Reading the interface of a minibinder against a Pseudomonas cytoplasmic protein

The starting design is a 72-residue minibinder that rests its third and fourth helices on a cytoplasmic protein from Pseudomonas. All structures and effects described here are computed, and none has been confirmed by experiment.

Target: MSELKIFKWEENKRKQLRYIKPGDIFCFDLGQIGYGLGRVMTRNSLGHVVEIFKEVLDKPQITCSNFSRVGDPVILDSYSLFDRKTEGDWRIIAHDPNYTAPLEEPVRFIYGVANNRTEVDIFDNEYPSKSSPEELPRYSPKGDMQIKEIFIPMLAKCSE

Starting design: MTKKEFKKELYKKLVEAKSKKSLLKIFSEFAKYLSPDDIHKVAMKAFSTTSQSQGRLILSTWNEWYEDYEYD

In silico complex, binder last:
């Protein structure tokens, strides 16, 4: 049985940067589409690494206990999204106190150009890139519009 | 100096800074003239236009500075 700590959307409008933690579950406003859902995995040098779930909700509240990731983890500009609320409408709606980021998360971020690329895991460990890593997410914090550009097409496919 | 001129000068100092200690001083100095939101926007711009190592130093130091700034 999941023992999530639930917060009401209306009562949890802002989350200060220092209080965002692994296991926080959030919604973000997708306008007419509804609400996206995700989970904070860990904090890194650039912001917070999160996973986005396939579920798109009519209301910003958890109605199921089974979450399936869509796409790759991304790094959020959590200052803008949660703390200062300067982009979109992103709010923590639950917390899983037993969650920890997987030590063996296979997805790495990538930075660099051409023949000088570096892979970075979710814990900020760096590895030289051995091949052309064609589809790895960039090691860069993303704002509201960037997240929507990446995920809305994927979420639309899932709803088919 | 205008807000625009402070932002331009901040950007220059962020891309040229060589240490966390230097960056903390820069953030504290410019906080006298710019809001945290303005400083963050310049830091994000500097991240996108510099080498990855410089950008990572800028943003990780800004995160540390902002948390201390908010609670002082």
């Amino acid at each position: 049985m999941s023992e999530l700590k639930i917060f009401k959307w209306e009562e949890n409008k802002r989350k200060q940067l220092r209080y965002i933690k692994p296991g926080d579950i959030f919604c973000f406003d997708l306008g007419q589409i509804g609400y996206g859902l995700g989970r904070v995995m860990t904090r890194n040098s650039l912001g917070h690494v999160v996973e986005i779930f396939k579920e798109v909700l009519d209301k910003p509240q958890i109605t199921c206990s089974n979450f399936s990731r869509v796409g790759d983890p991304v790094i959020l500009d959590s200052y803008s999204l949660f703390d200062r609320k300067t982009e979109g409408d992103w709010r923590i709606i639950a917390h899983d106190p037993n969650y920890t980021a997987p030590l063996e998360e296979p997805v790495r971020f990538i930075y660099g150009v051409a023949n000088n690329r570096t892979e970075v895991d979710i814990f900020d460990n760096e590895y030289p890139s051995k091949s052309s890593p064609e589809e790895l997410p960039r090691y860069s914090p993303k704002g509201d519009m960037q997240i929507k550009e990446i995920f809305i097409p994927m979420l639309a496919k899932c709803s088919e | 100096m205008t807000k625009k001129e402070f932002k331009k000068e901040l950007y220059k100092k962020l891309v040229e800074a060589k240490s966390k200690k230097s960056l903390l001083k820069i953030f504290s100095e410019f906080a006298k003239y710019l809001s945290p939101d303005d400083i963050h926007k310049v830091a994000m711009k500097a991240f996108s236009t510099t080498s990855q190592s410089q950008g990572r130093l800028i943003l990780s130091t800004w995160n540390e500075w902002y948390e201390d700034y908010e609670y002082d």

Helix 3 lies against the target's D77, Y79, R84 and P141. Helix 4 runs from the target's Y111 and Y139, past S45 and L46, to R14 and R18. Every replacement is made in the binder, and each mutant is compared with the template, the best design so far.

E70, in helix 4, forms a salt bridge with target R14 and a hydrogen bond with Q16. Does E70D damage the interface?

Result: No, predicted binding holds. Aspartate keeps both links, so the shorter acid seems to suffice. The template stays.

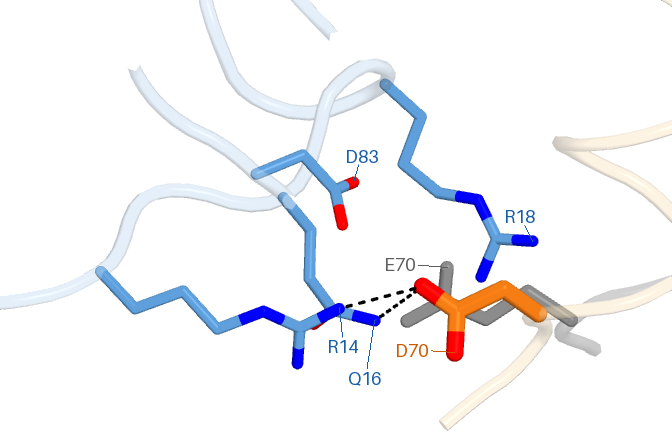
E70D among target R14, Q16, R18 and D83, with the old side chain gray, the new one orange and target residues blue. Here and below, any dashes link polar atoms that lie close in one sampled model; the text follows the consensus of the predictions, so the two can differ.

P36, in helix 3, only grazes target Y79. Is P36D predicted to bind more weakly or more strongly?

Result: Probably neither. Aspartate gains a salt bridge with target R84, but binder R56 loses some contact with target D124, perhaps offsetting it. The template stays.

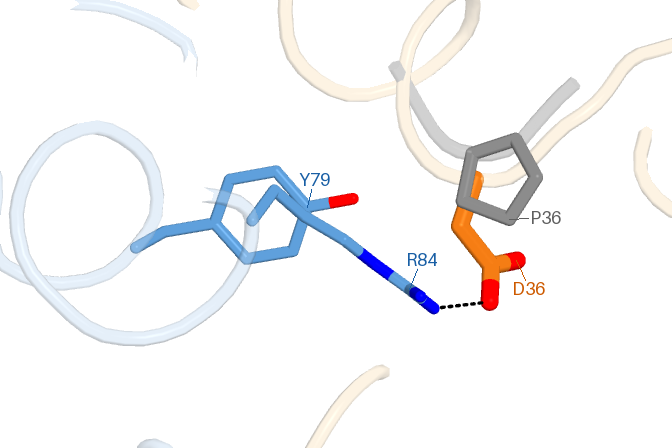
P36D with target Y79 and R84.

Q52, in helix 4, lies against target Y111 and Y139 and hydrogen-bonds to the Y139 backbone. Is Q52E expected to keep, gain or lose binding?

Result: It is expected to lose binding and is dropped. Glutamate pairs with target R138 but leaves Y139, and binder R56 lets go of target D124. A charge may be a poor match for this aromatic patch.

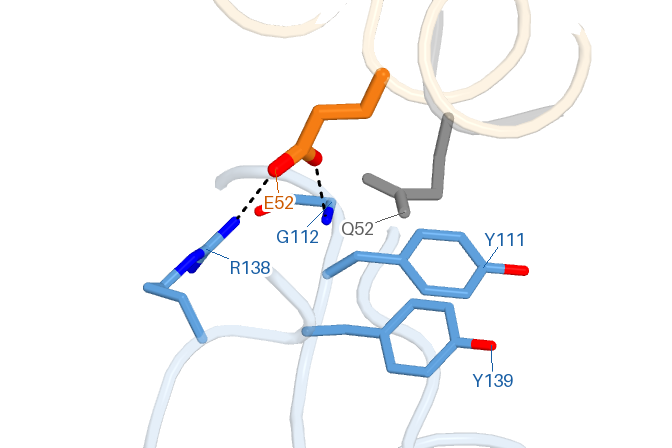
Q52E with target Y111, G112, R138 and Y139.

W62, in helix 4, rests on target Y79. Is W62L bad news for modelled binding?

Result: Yes, predicted binding suffers, and the template stays. Leucine makes no lasting target contact, and binder Y66 loses target D83. Reaching Y79 probably takes a broad, flat ring.

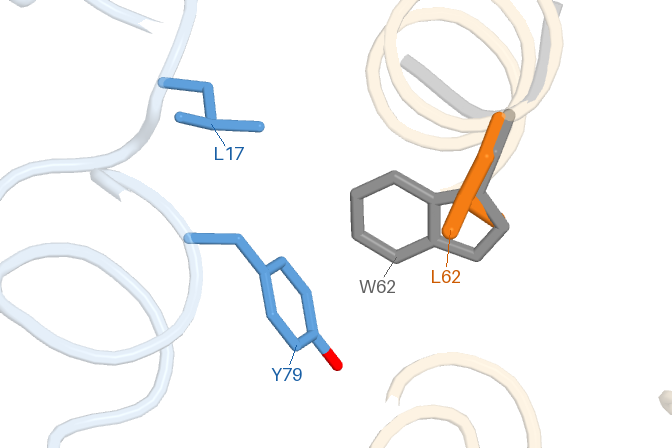
W62L with target L17 and Y79.

H40, in helix 3, hydrogen-bonds to target D77 and leans on Y79. Does H40I harm the interface?

Result: Yes, binding is predicted to suffer badly, and the mutant is dropped. No reliable bound arrangement emerges. Isoleucine has neither a ring nor a hydrogen-bonding group, which may be why.

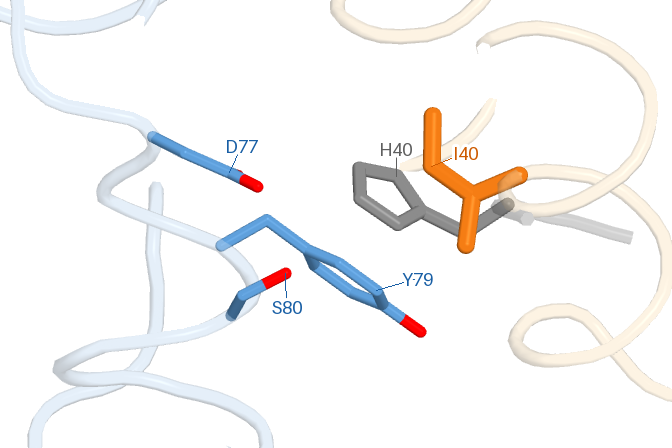
H40I with target D77, Y79 and S80.

Y71, near the binder's C-terminus, sits against target R18 and Y19. Is Y71F predicted to bind more weakly or more strongly?

Result: About equally, most likely. Phenylalanine merely brushes target Q16 and R84, suggesting that the tyrosine's contacts contribute little. The template stays.

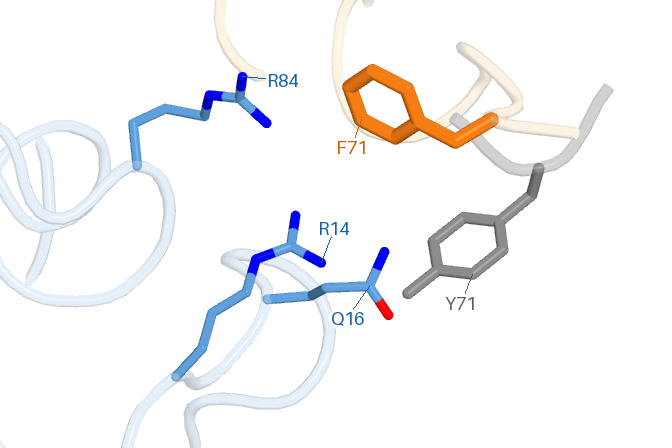
Y71F with target R14, Q16 and R84, the old binder overlaid on the new pose.

H40 still contacts target D77 and Y79. Is H40Y expected to keep, gain or lose binding?

Result: It is likely to keep it, and the template stays. Tyrosine preserves the hydrogen bond to D77 and the contact with Y79. Set beside isoleucine, this suggests a need for a ring that can donate a hydrogen bond.

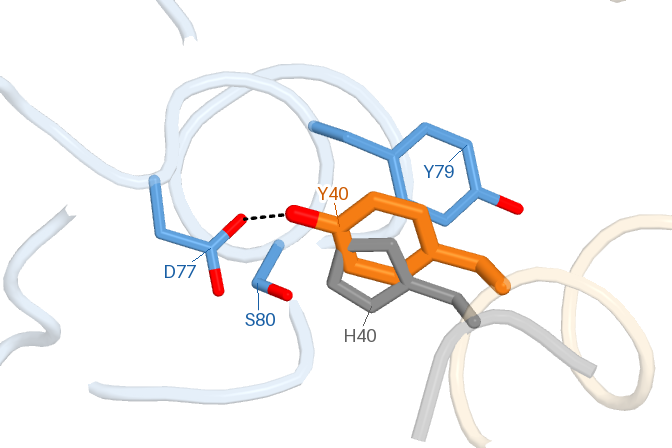
H40Y with target D77, Y79 and S80.

L59, in helix 4, touches target L46, while Y71 lies on target R18 and Y19. Is L59V together with Y71D bad news?

Result: No, good news: predicted binding rises, and this mutant becomes the template. Valine still meets L46, and aspartate forms a salt bridge with R18. A snugger hydrophobic fit or the new charge pair could be responsible; this mutant cannot separate them.

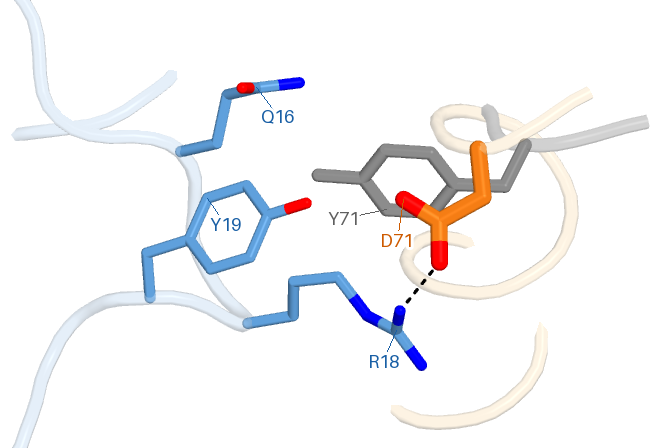
Y71D with target Q16, R18 and Y19.

Q52 contacts target Y111 and Y139, and R56, a turn along helix 4, forms salt bridges with target D124 and E126. Does Q52D with R56K damage the interface?

Result: Yes, computed binding suffers, and the pair is dropped. Aspartate turns to target R138, as glutamate did, while lysine keeps E126 but misses D124. Either change could account for the loss.

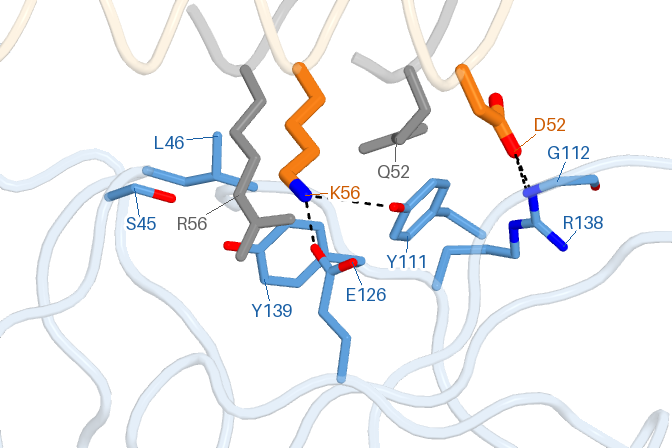
Q52D and R56K with target S45, L46, Y111, G112, E126, R138 and Y139.

The P36 backbone now hydrogen-bonds to target Y79, and E70 pairs with target R14 while lying near the like-charged D83. Is P36M with E70Q predicted to bind more weakly or more strongly?

Result: Probably neither, so the template stays. Methionine keeps the backbone bond. Glutamine trades the salt bridge for a hydrogen bond to D83, and relief of repulsion may balance the loss.

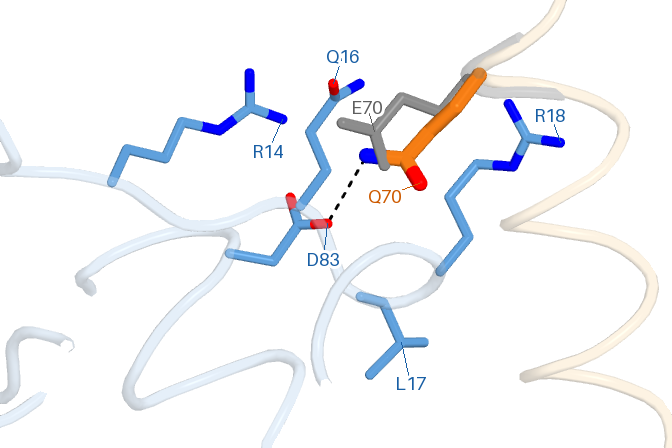
E70Q with target R14, Q16, L17, R18 and D83.

Q52 still rests on target Y111 and bonds to the Y139 backbone. Is Q52M expected to keep, gain or lose binding?

Result: It is expected to gain binding and becomes the template. Methionine gives up the hydrogen bond but lies against both tyrosines. A flexible, nonpolar chain appears to suit these rings better than an amide or an acid.

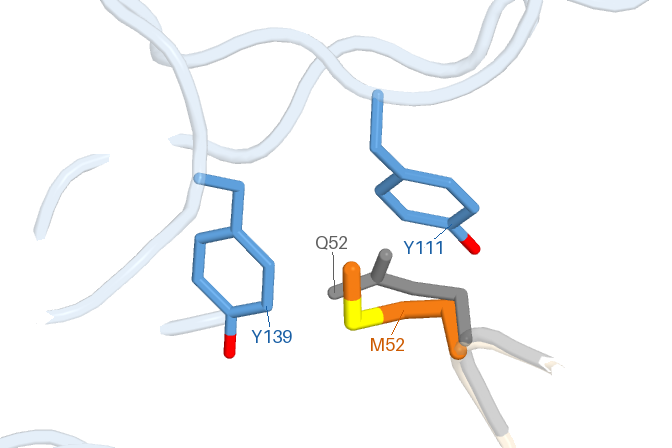
Q52M with target Y111 and Y139.

V59 sits against target L46. Is V59Q bad news for modelled binding?

Result: Yes, predicted binding falls sharply, and the template stays. Glutamine still touches L46, but burying a polar amide against leucine is probably costly.

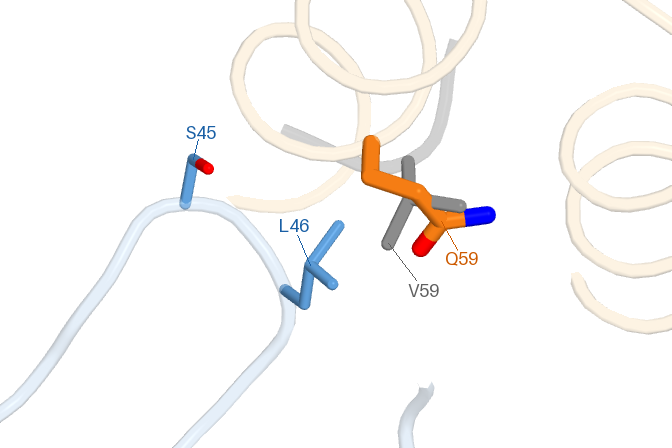
V59Q with target S45 and L46.

D71 forms a salt bridge with target R18. Does restoring tyrosine, D71Y, damage the interface?

Result: No, binding is expected to hold, and the template keeps D71. Tyrosine finds no stable contact, so the bridge seems dispensable. This hints that L59V drove the earlier gain, although the template has since acquired M52.

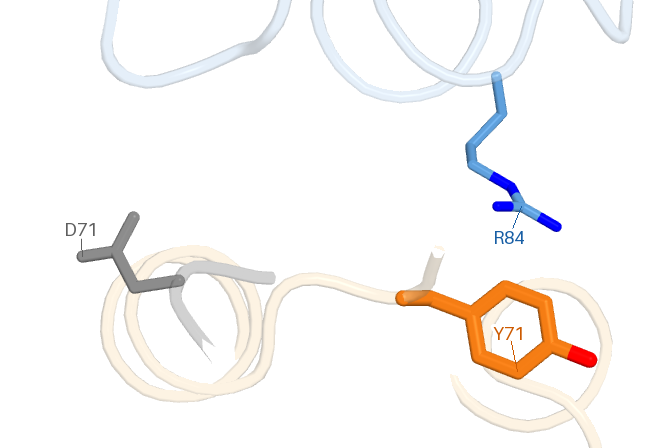
D71Y with target R84, the old binder overlaid on the new pose.

In helix 3, D37 hydrogen-bonds to target Y79 and pairs with R84, while F47 nestles against target L46, S140 and P141. Is D37W with F47I predicted to bind more weakly or more strongly?

Result: Far more weakly, the prediction says, and the pair is dropped. No dependable pose is found. Losing the acid, adding tryptophan's bulk or removing the phenyl ring could each be to blame.

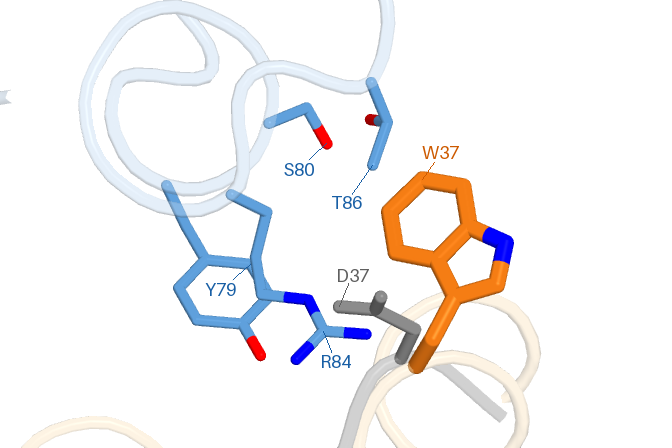
D37W with target Y79, S80, R84 and T86.

D37 holds target Y79 and R84, and E70 contacts target R14 and Q16. Is D37E with E70K expected to keep, gain or lose binding?

Result: It is likely to lose a great deal, and the template stays. Glutamate retains R84 but loses the bonds to Y79, and lysine settles on nothing. The extra length at 37, a positive charge near R14, or both may be at fault.

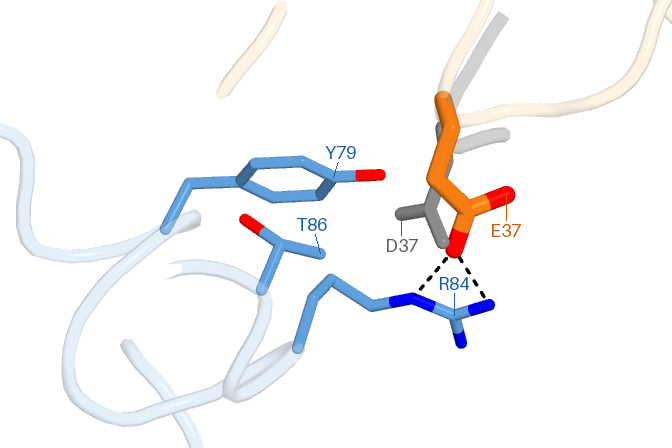
D37E with target Y79, R84 and T86.

S60, in helix 4, touches target S45. Is S60T bad news?

Result: No, the prediction is neutral, and the template stays. Threonine keeps the contact, so there seems to be room for an extra methyl group.

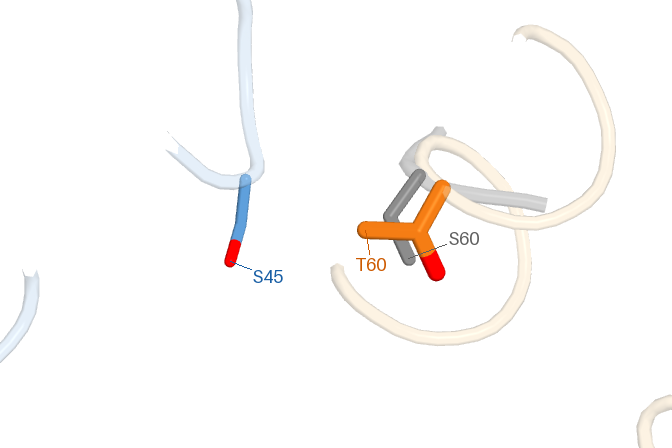
S60T with target S45.

D68, late in helix 4, now forms a salt bridge with target R18. Does D68E damage the interface?

Result: No, modelled binding holds, and the template stays. Glutamate loses the bridge, perhaps cheaply because binder E67 and D71 also contact R18.

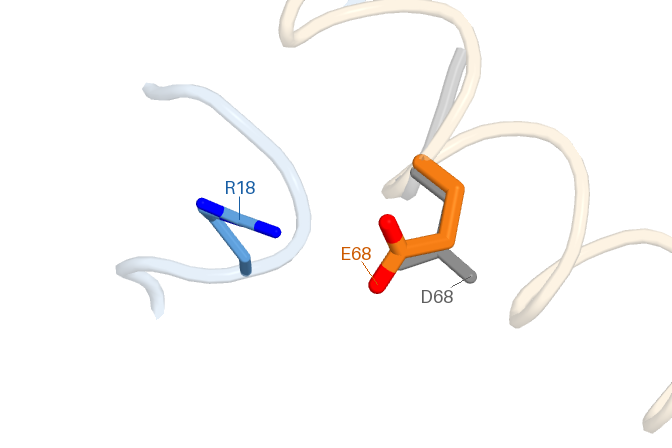
D68E with target R18.

E67, in helix 4, lies against target L17 and R18 and forms a salt bridge with R43. Is E67Y predicted to bind more weakly or more strongly?

Result: Much more weakly, by the prediction, and it is dropped. Tyrosine touches all three residues and hydrogen-bonds to R43, but that probably cannot substitute for a negative charge between two arginines.

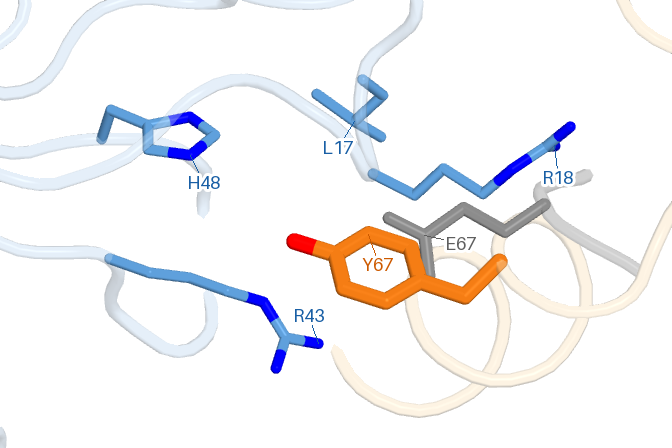
E67Y with target L17, R18, R43 and H48.

W62 still rests on target Y79. Is W62F expected to keep, gain or lose binding?

Result: It is expected to gain binding and becomes the template. Phenylalanine keeps the Y79 contact that leucine lost, and binder S60 gains a backbone hydrogen bond with target S45. The smaller ring may let the helix settle more closely.

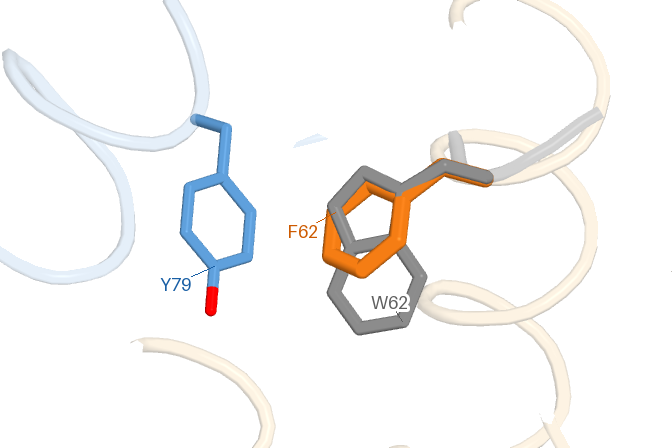
W62F with target Y79.

The best design overall carries Q52M, L59V, W62F and Y71D. It is predicted to bind far better than the start, with a confidently modelled interface.

Final design: MTKKEFKKELYKKLVEAKSKKSLLKIFSEFAKYLSPDDIHKVAMKAFSTTSMSQGRLIVSTFNEWYEDYEDD

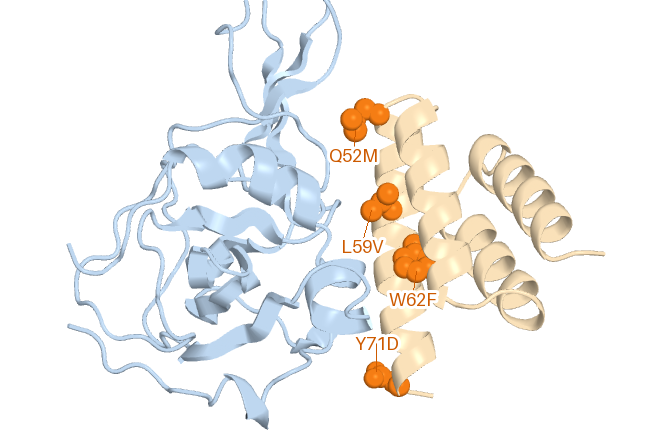
The final complex, with the target pale blue, the binder pale orange and the side chains that differ from the start as orange spheres.

The predictions favor nonpolar side chains along the middle of helix 4: methionine at 52 against the target's Y111 and Y139, valine at 59 against its L46, and phenylalanine at 62 against its Y79. They also favor a hydrogen-bonding ring at 40, histidine or tyrosine, for target D77, and glutamate at 67 for target R43. Binder D37, F47 and R56 look worth keeping, though each was changed only alongside another residue. Positions 36, 60, 68 and 71 tolerate the replacements tried, and 70 accepts an acid or an amide.

The predictions argue against an acid at 52, a polar amide at 59, aliphatic replacements for the rings at 40 and 62, and tyrosine in place of the acid at 67. A new salt bridge alone is no assurance of better modelled binding.